User: Which surface of the FecR domain-containing protein from Sphingosinicellaceae does this minibinder cover?

Target: MASGPGLAGIATVKRVTGSAAIERNKKPLPVVAGTKLETGDLLSTGKDGRISVTFIDDSRFSVGPGSRIRLTRFDFDDATHKGTSNTQVEKGALAVVSGQIAHENPKGMTVQTPTSVLGVRGTRFVVTVK

Starting binder: GIYDIEIIVFPDGSEPSPLFIQFDDVEELEVSPSPGSDYDIPDLLDPNPTLRFTVDPDKVGVLRLRVRPRPRQ

A model of the two together, with the target as the first chain:
């Protein structure tokens, strides 16, 4: 599916299983493979839910069961690979495979929990907040 | 309330990179790193204490934290 100007999004949902919800401006979006995500979107999963997402910098998120994750910032320049991203993990589990933002600048990707901000330089990591 | 945070880091065979965690104002902090990893104990008197956690380049690192944030008024 081709995206129109200004509707390309920052990420695409690749797989959804179980109980899941995606909200933008407090309104629901389709929770299916192919859904385009934007900065500010909120991803939620129930006890049996999972959401897989691929970002435009080739980073990949896997949202585990019982999670509430907000995509608070994502800026990426495909020509230079420069950018920044911040993801809020309010609760639950987030598995990350880093993409070009973190490769180009390890400080460019951060994960925020209710008590802390994490800067991770590894290529793969999992954060769980209970 | 108290938060339990677990971070698992998978090394890619390059030089070890530190994980940095900057905390909000916290009352209590327990740090439980996996064997074969290093961390610096943060100074909880700082307004934003920072933990550095480094794993061996050929091993999976696990960091478990129990965090009690200081109540705000």
């Amino acid at each position: 599916m081709a995206s129109g100007p200004g509707l390309a999004g920052i990420a695409t949902v690749k797989r959804v299983t179980g109980s899941a919800a995606i909200e933008r401006n407090k309104k629901p979006l389709p929770v299916v493979a192919g859904t385009k995500l934007e900065t500010g979107d909120l991803l939620s999963t129930g006890k049996d839910g999972r959401i897989s997402v691929t970002f435009i910098d080739d980073s990949r998120f896997s949202v585990g069961p019982g999670s509430r994750i907000r995509l608070t910032r994502f800026d990426f320049d495909d020509a230079t690979h420069k950018g920044t991203s911040n993801t809020q993990v309010e609760k639950g589990a987030l598995a990350v495979v880093s993409g070009q933002i973190a490769h180009e600048n390890p400080k460019g990707m951060t994960v925020q929990t209710p008590t802390s901000v994490l800067g991770v330089r590894g290529t793969r990591f999992v954060v769980t907040v209970k | 309330g108290i938060y339990d945070i677990e971070i698992i880091v998978f090394p890619d065979g390059s030089e070890p990179s530190p994980l940095f965690i900057q905390f909000d104002d916290v009352e209590e902090l327990e740090v439980s790193p996996s064997p074969g990893s290093d961390y610096d104990i943060p100074d909880l008197l700082d307004p934003n204490p920072t933990l550095r956690f480094t794993v061996d380049p050929d091993k999976v690192g696990v960091l478990r934290l129990r965090v009690r944030p200081r109540p705000r008024q």

Reply: It covers the target's final stretch, Thr113 to Lys130, where two strands flank a turn at Gly122 and Thr123. The binder's first strand makes backbone hydrogen bonds with Arg124, Val126, Thr128 and Lys130. Its second strand and the following loop do likewise with Gly119, Val117 and Thr115. Below, residues numbered above 100 are the target's, and the rest are the binder's.

All structures and binding outcomes here are predictions, with no affinity measurements behind them.

User: What does the first step, lysine in place of Leu19, do?

Reply: Predicted binding is reduced. Leucine, on the second strand, rests against Leu118 and Val120, whereas lysine lies against Arg121. Trading nonpolar packing for a like-charged neighbour probably explains the loss. The starting design remains the current lead.

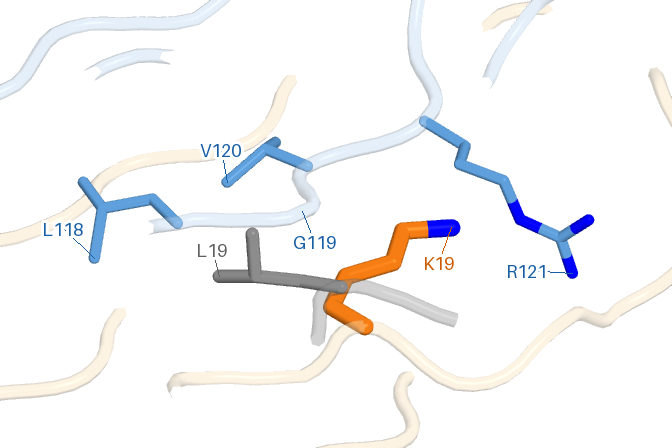
Lysine (orange) in place of Leu19 (gray), with target residues Leu118, Val120 and Arg121 in blue. Dashes in these pictures mark polar contacts in a single prediction; the text follows the consensus of the predictions, so the two can differ.

User: And lysine in place of Pro42?

Reply: Predicted binding is essentially unchanged, so the lead stays. Neither residue at this loop position makes lasting contact with the target. Elsewhere, Asp24 stops packing against Thr115, at no evident cost.

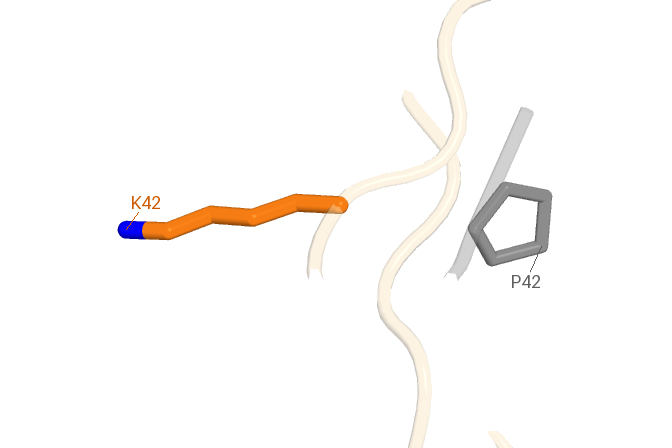
Lysine in place of Pro42, with the old binder overlaid on the new pose and no target residue close enough to draw.

User: What about glutamate in place of Phe10, with isoleucine in place of Phe23?

Reply: The pair is far inferior by the score and is dropped. Glutamate keeps the backbone bond and packing with Arg124. Isoleucine only grazes Thr115 and Ser116, where phenylalanine sat against Ser116, and Asp24 loses its Thr115 packing. Removing either aromatic ring could be responsible.

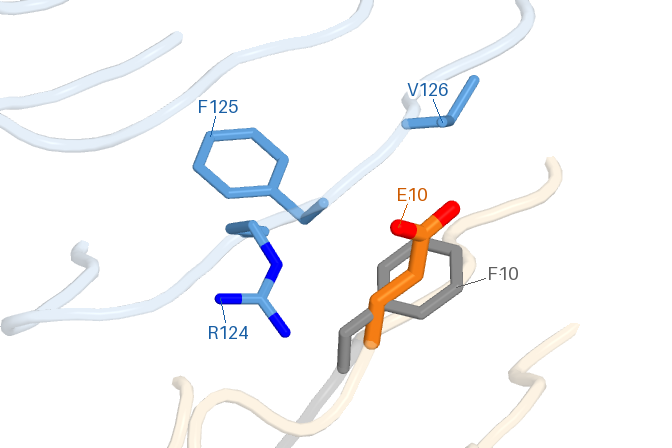
Glutamate in place of Phe10, beside target Arg124, Phe125 and Val126.

User: Next, methionine in place of Ile8 and tyrosine in place of Phe23?

Reply: These reduce predicted binding, and neither is kept. Methionine preserves the first strand's backbone bond to Val126, and tyrosine still meets Ser116, but Asp24 and Pro69 no longer pack against Thr115. Tyrosine's hydroxyl may disturb that corner, or methionine may support the strand less well.

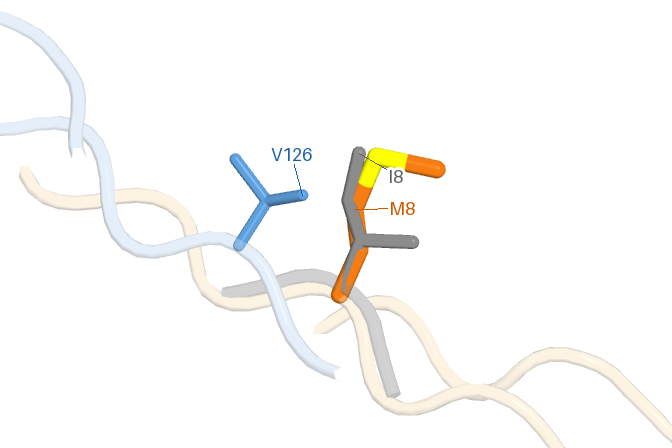
Methionine in place of Ile8, beside target Val126.

User: How does lysine in place of Glu6 fare, together with serine in place of Ile21?

Reply: Predicted binding is greatly reduced, and the lead stands. No reliable bound arrangement emerges. In the lead, Glu6 pairs its backbone with Thr128 and Ile21 covers Leu118. Serine is small and polar for that job, though the charge reversal could also contribute.

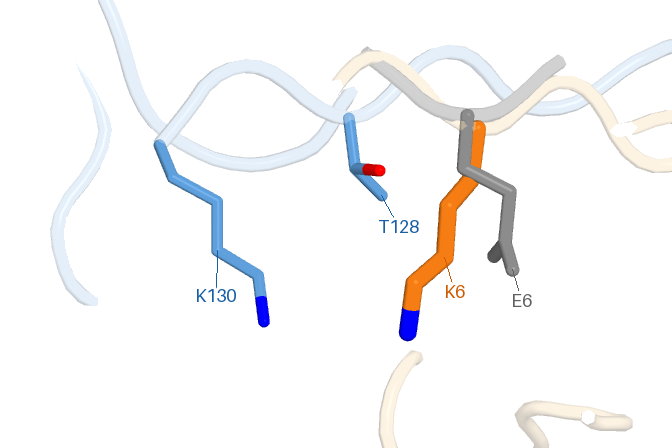
Lysine in place of Glu6, with target Thr128 and Lys130.

User: And leucine in place of Val9?

Reply: Predicted binding is improved, making this the current lead. Valine, on the first strand, only brushes Arg124 and Phe125. Leucine also comes within light contact of Val120, and binder Asp12 gains a hydrogen bond to Thr123. The longer nonpolar side chain may help seat the binder near the target's turn.

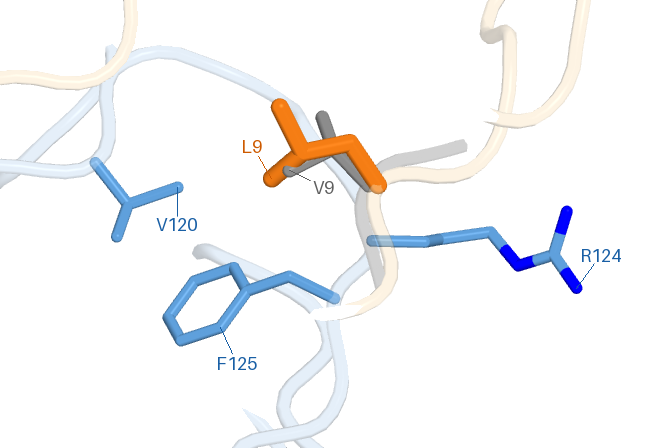
Leucine in place of Val9, with target Val120, Arg124 and Phe125.

User: What happens with proline in place of Phe23?

Reply: It is far inferior to the new lead by the score and is discarded. Packing on Ser116 dwindles to a graze of Thr115 and Ser116. Farther away, Asp12 loses its hold on Thr123, and Ser17 its packing on Arg121. Proline lacks both the aromatic ring and a backbone amide hydrogen, so it probably unsettles the second strand.

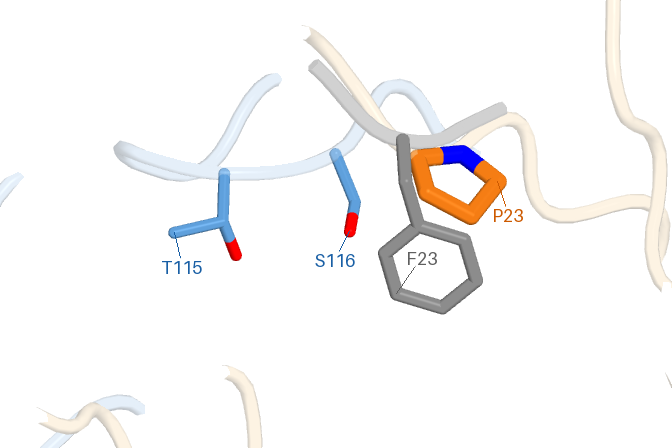
Proline in place of Phe23, beside target Thr115 and Ser116.

User: Histidine in place of Tyr3, plus isoleucine in place of Leu19?

Reply: Together they reduce predicted binding, leaving the lead as it is. Histidine still lies against Pro114 and Thr115, and isoleucine against Val120, just as their predecessors do. Only Asp24's packing on Thr115 disappears, which proved tolerable earlier, so the contacts leave this result unexplained.

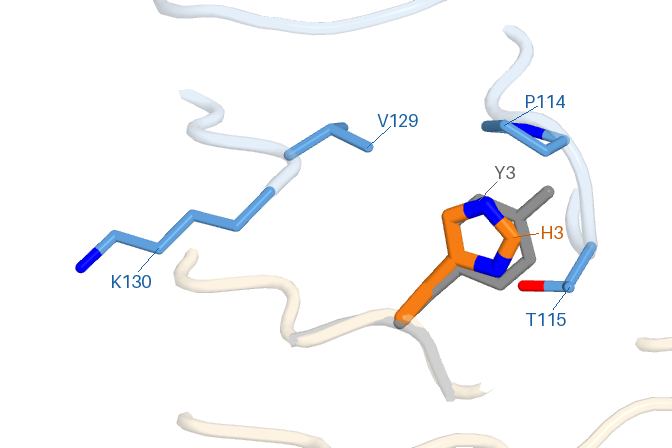
Histidine in place of Tyr3, with target Pro114, Thr115, Val129 and Lys130.

User: What of glutamine in place of Glu6 and histidine in place of Ile7?

Reply: This variant is inferior by the score and is set aside. Glutamine keeps the pairing with Thr128 and adds hydrogen bonding there. Histidine touches Val127 as well as Leu118, and Pro18 settles against Arg121. However, Ile5 loses its packing on Thr113, and Asp24 on Thr115. A polar ring may suit that nonpolar patch poorly, but neither substitution is tested alone.

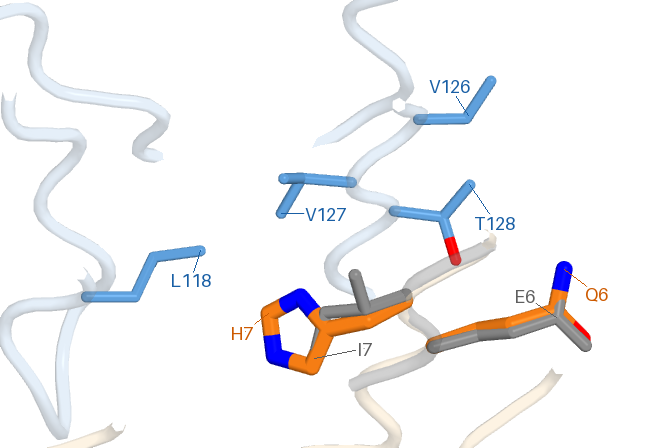
Glutamine in place of Glu6 and histidine in place of Ile7, with target Leu118, Val127 and Thr128.

User: And valine in place of Ser17, with arginine in place of Pro18?

Reply: The pair improves predicted binding, and both enter the current lead. Valine only skims Val120 to Gly122, where serine packed on Arg121. Arginine, however, forms a backbone hydrogen bond with Arg121, which proline hardly touched. Leu9 now packs on Val120, and Leu19 shifts from Val120 to Leu118. Restoring an amide hydrogen plausibly extends the strand pairing, though the credit belongs to the pair.

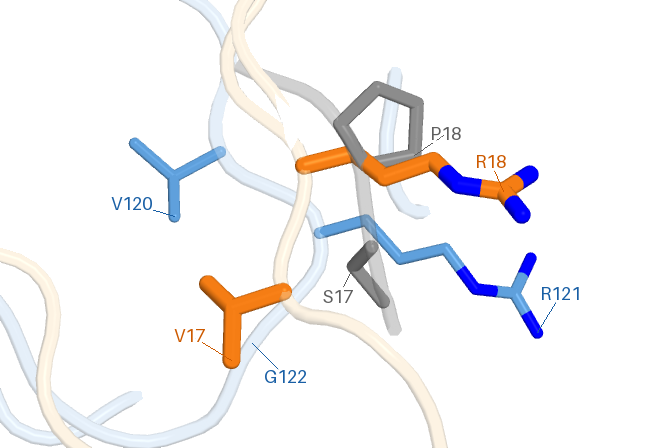
Valine in place of Ser17 and arginine in place of Pro18, with target Val120, Arg121 and Gly122.

User: How about isoleucine in place of Val26 and serine in place of Asn48?

Reply: They leave predicted binding about level and are not adopted. Neither original loop residue has steady target contact. Isoleucine just reaches Thr115, while serine stays clear. Asp24 and Pro69 lose their Thr115 packing without apparent penalty, so that loss alone is unlikely to explain the earlier drop with Met8 and Tyr23.

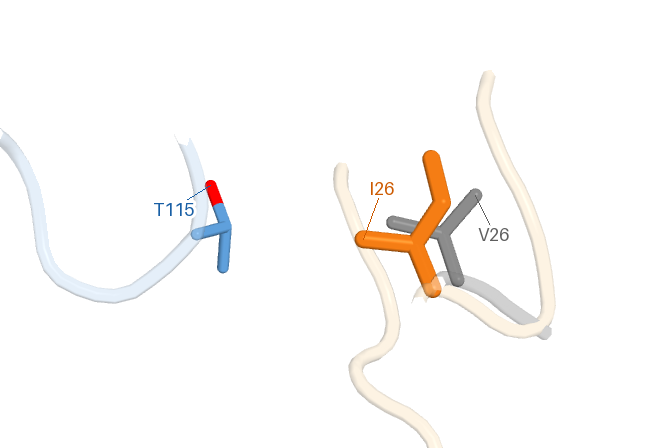
Isoleucine in place of Val26, near target Thr115.

User: Threonine in place of Phe20?

Reply: Predicted binding is practically unchanged, as is the lead. Both residues pair with Gly119 through the backbone, a bond that apparently needs no aromatic side chain.

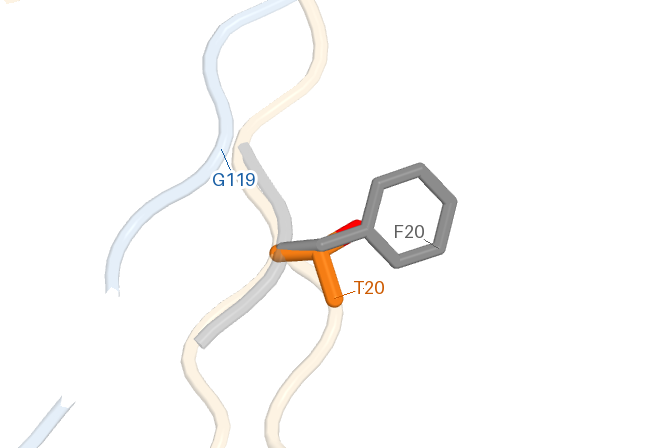
Threonine in place of Phe20, beside target Gly119.

User: What does aspartate in place of Ser14 do?

Reply: It ties with the lead by the score and is not retained. This loop position has no steady target contact before or after, so the charge has no obvious partner. Ile21's packing on Leu118 lapses without a clear effect.

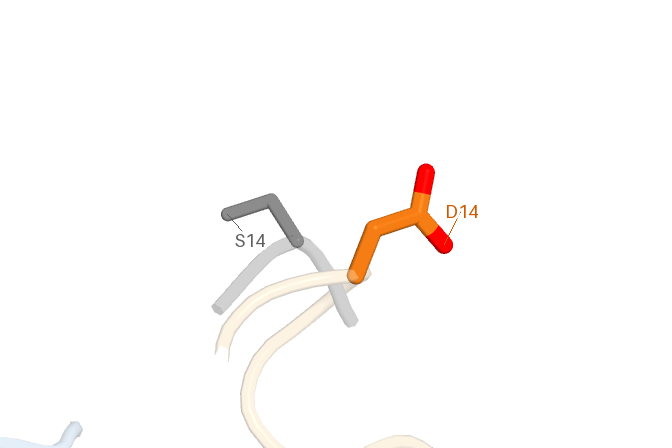
Aspartate in place of Ser14, with no target residue close enough to draw.

User: And glutamate in place of Asp4, with proline in place of Arg18?

Reply: Predicted binding is reduced, so Asp4 and Arg18 stay. Glutamate maintains the backbone bond to Lys130, but proline merely packs against Arg121, without the hydrogen bond. Phe10 gains a backbone bond to Thr123 while losing its packing on Phe125 and Val126, and Asp12 loses its Thr123 bond. This fits a role for the amide hydrogen at position 18, although glutamate may share the blame.

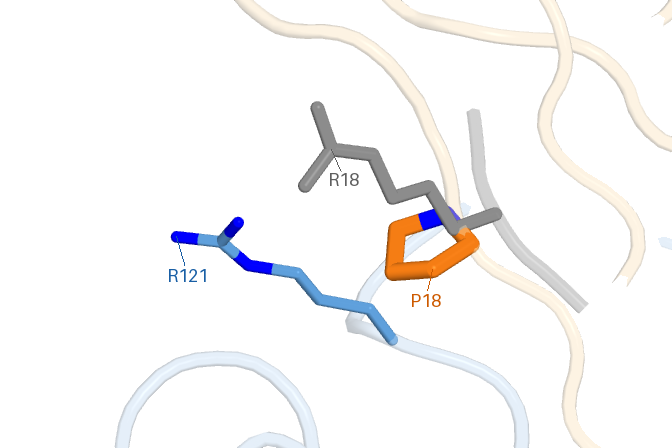
Proline in place of Arg18, beside target Arg121.

User: What about threonine in place of Leu19?

Reply: The score puts it far below the lead, which holds. No dependable pose is found, whereas leucine packs on Leu118. Threonine is shorter and more polar. Taken with the lysine and isoleucine variants, this suggests that leucine's nonpolar character matters, and perhaps its shape too.

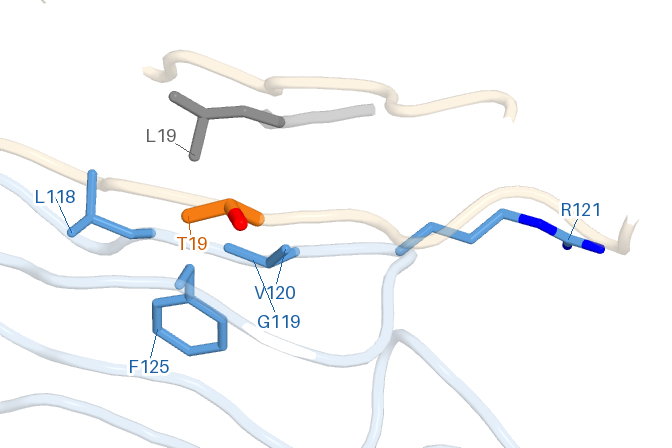
Threonine in place of Leu19, overlaid on the earlier design's pose, with target Leu118, Val120 and Phe125.

User: Isoleucine in place of Asp24?

Reply: Predicted binding is sharply reduced, and aspartate stays. The variant has no convincing placement on the target. Asp24 both packs against Thr115 and bonds to its backbone. Since that packing is dispensable in other steps, the branched, nonpolar isoleucine may instead disrupt the loop shape that supports the bond.

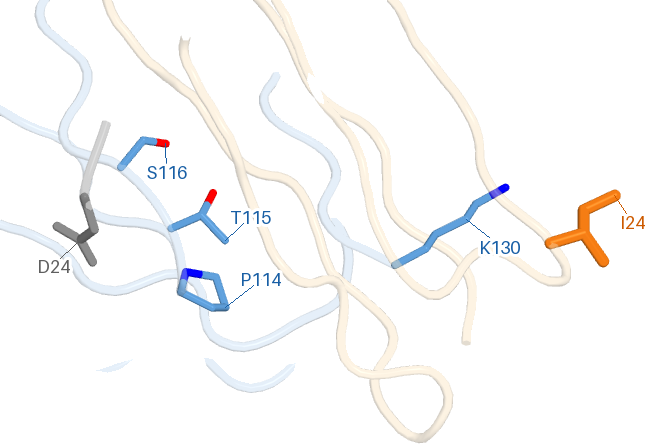
Isoleucine in place of Asp24, overlaid on the earlier design's pose, with target Pro114, Thr115 and Ser116.

User: And leucine in place of Phe20?

Reply: Predicted binding is about the same, so phenylalanine remains. The Gly119 backbone bond persists, although Leu19 stops packing on Leu118. As with threonine, this position seems tolerant.

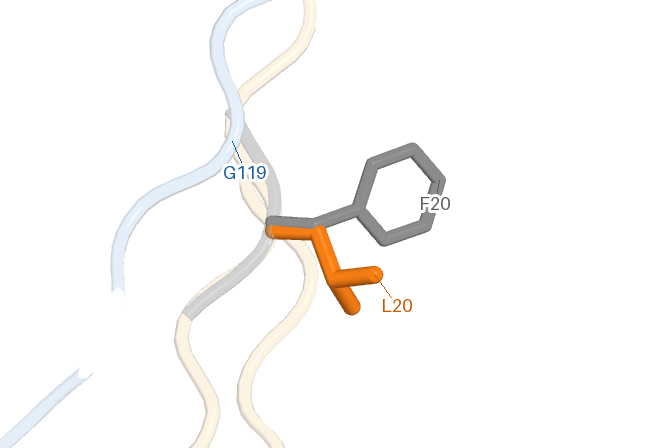
Leucine in place of Phe20, beside target Gly119.

User: Which design comes out best, and what does this target want?

Reply: The best carries leucine in place of Val9, valine in place of Ser17 and arginine in place of Pro18. Its predicted binding is improved over the start, with a confidently modelled interface.

Final binder: GIYDIEIILFPDGSEPVRLFIQFDDVEELEVSPSPGSDYDIPDLLDPNPTLRFTVDPDKVGVLRLRVRPRPRQ

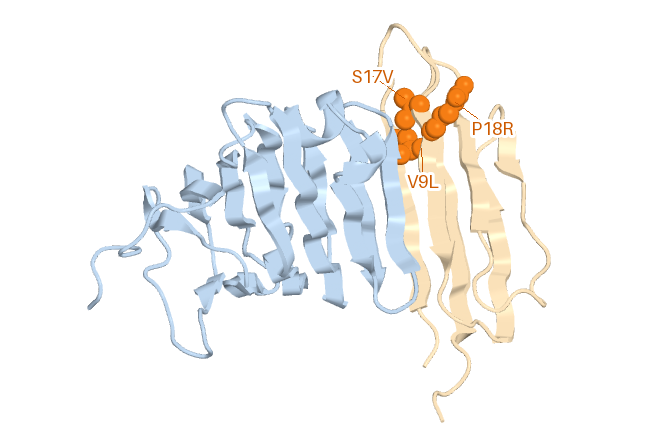
The whole final complex, with the target pale blue, the binder pale orange and side chains that differ from the start as orange spheres.

The predictions favor backbone pairing along both target strands, through binder positions 4, 6, 8 and 10 on one side and 18, 20, 22 and 24 on the other. Position 18 appears to need an amide hydrogen for Arg121, while position 20 accepts varied side chains.

They also favor nonpolar cover for Leu118 and Val120, supplied by Ile7, Leu9, Leu19 and Ile21, with the clearest evidence for the leucines. Phe23 against Ser116 and Asp24 at Thr115 are worth preserving. Phe10 along Arg124 to Val126, Asp12 at Thr123 and Tyr3 at Pro114 add support, though none is tested alone. Loop substitutions away from the target offer little.

The changes to avoid, by these predictions, are proline at 23 and probably 18, isoleucine at 24, and polar or charged side chains facing the nonpolar patch, especially at 19.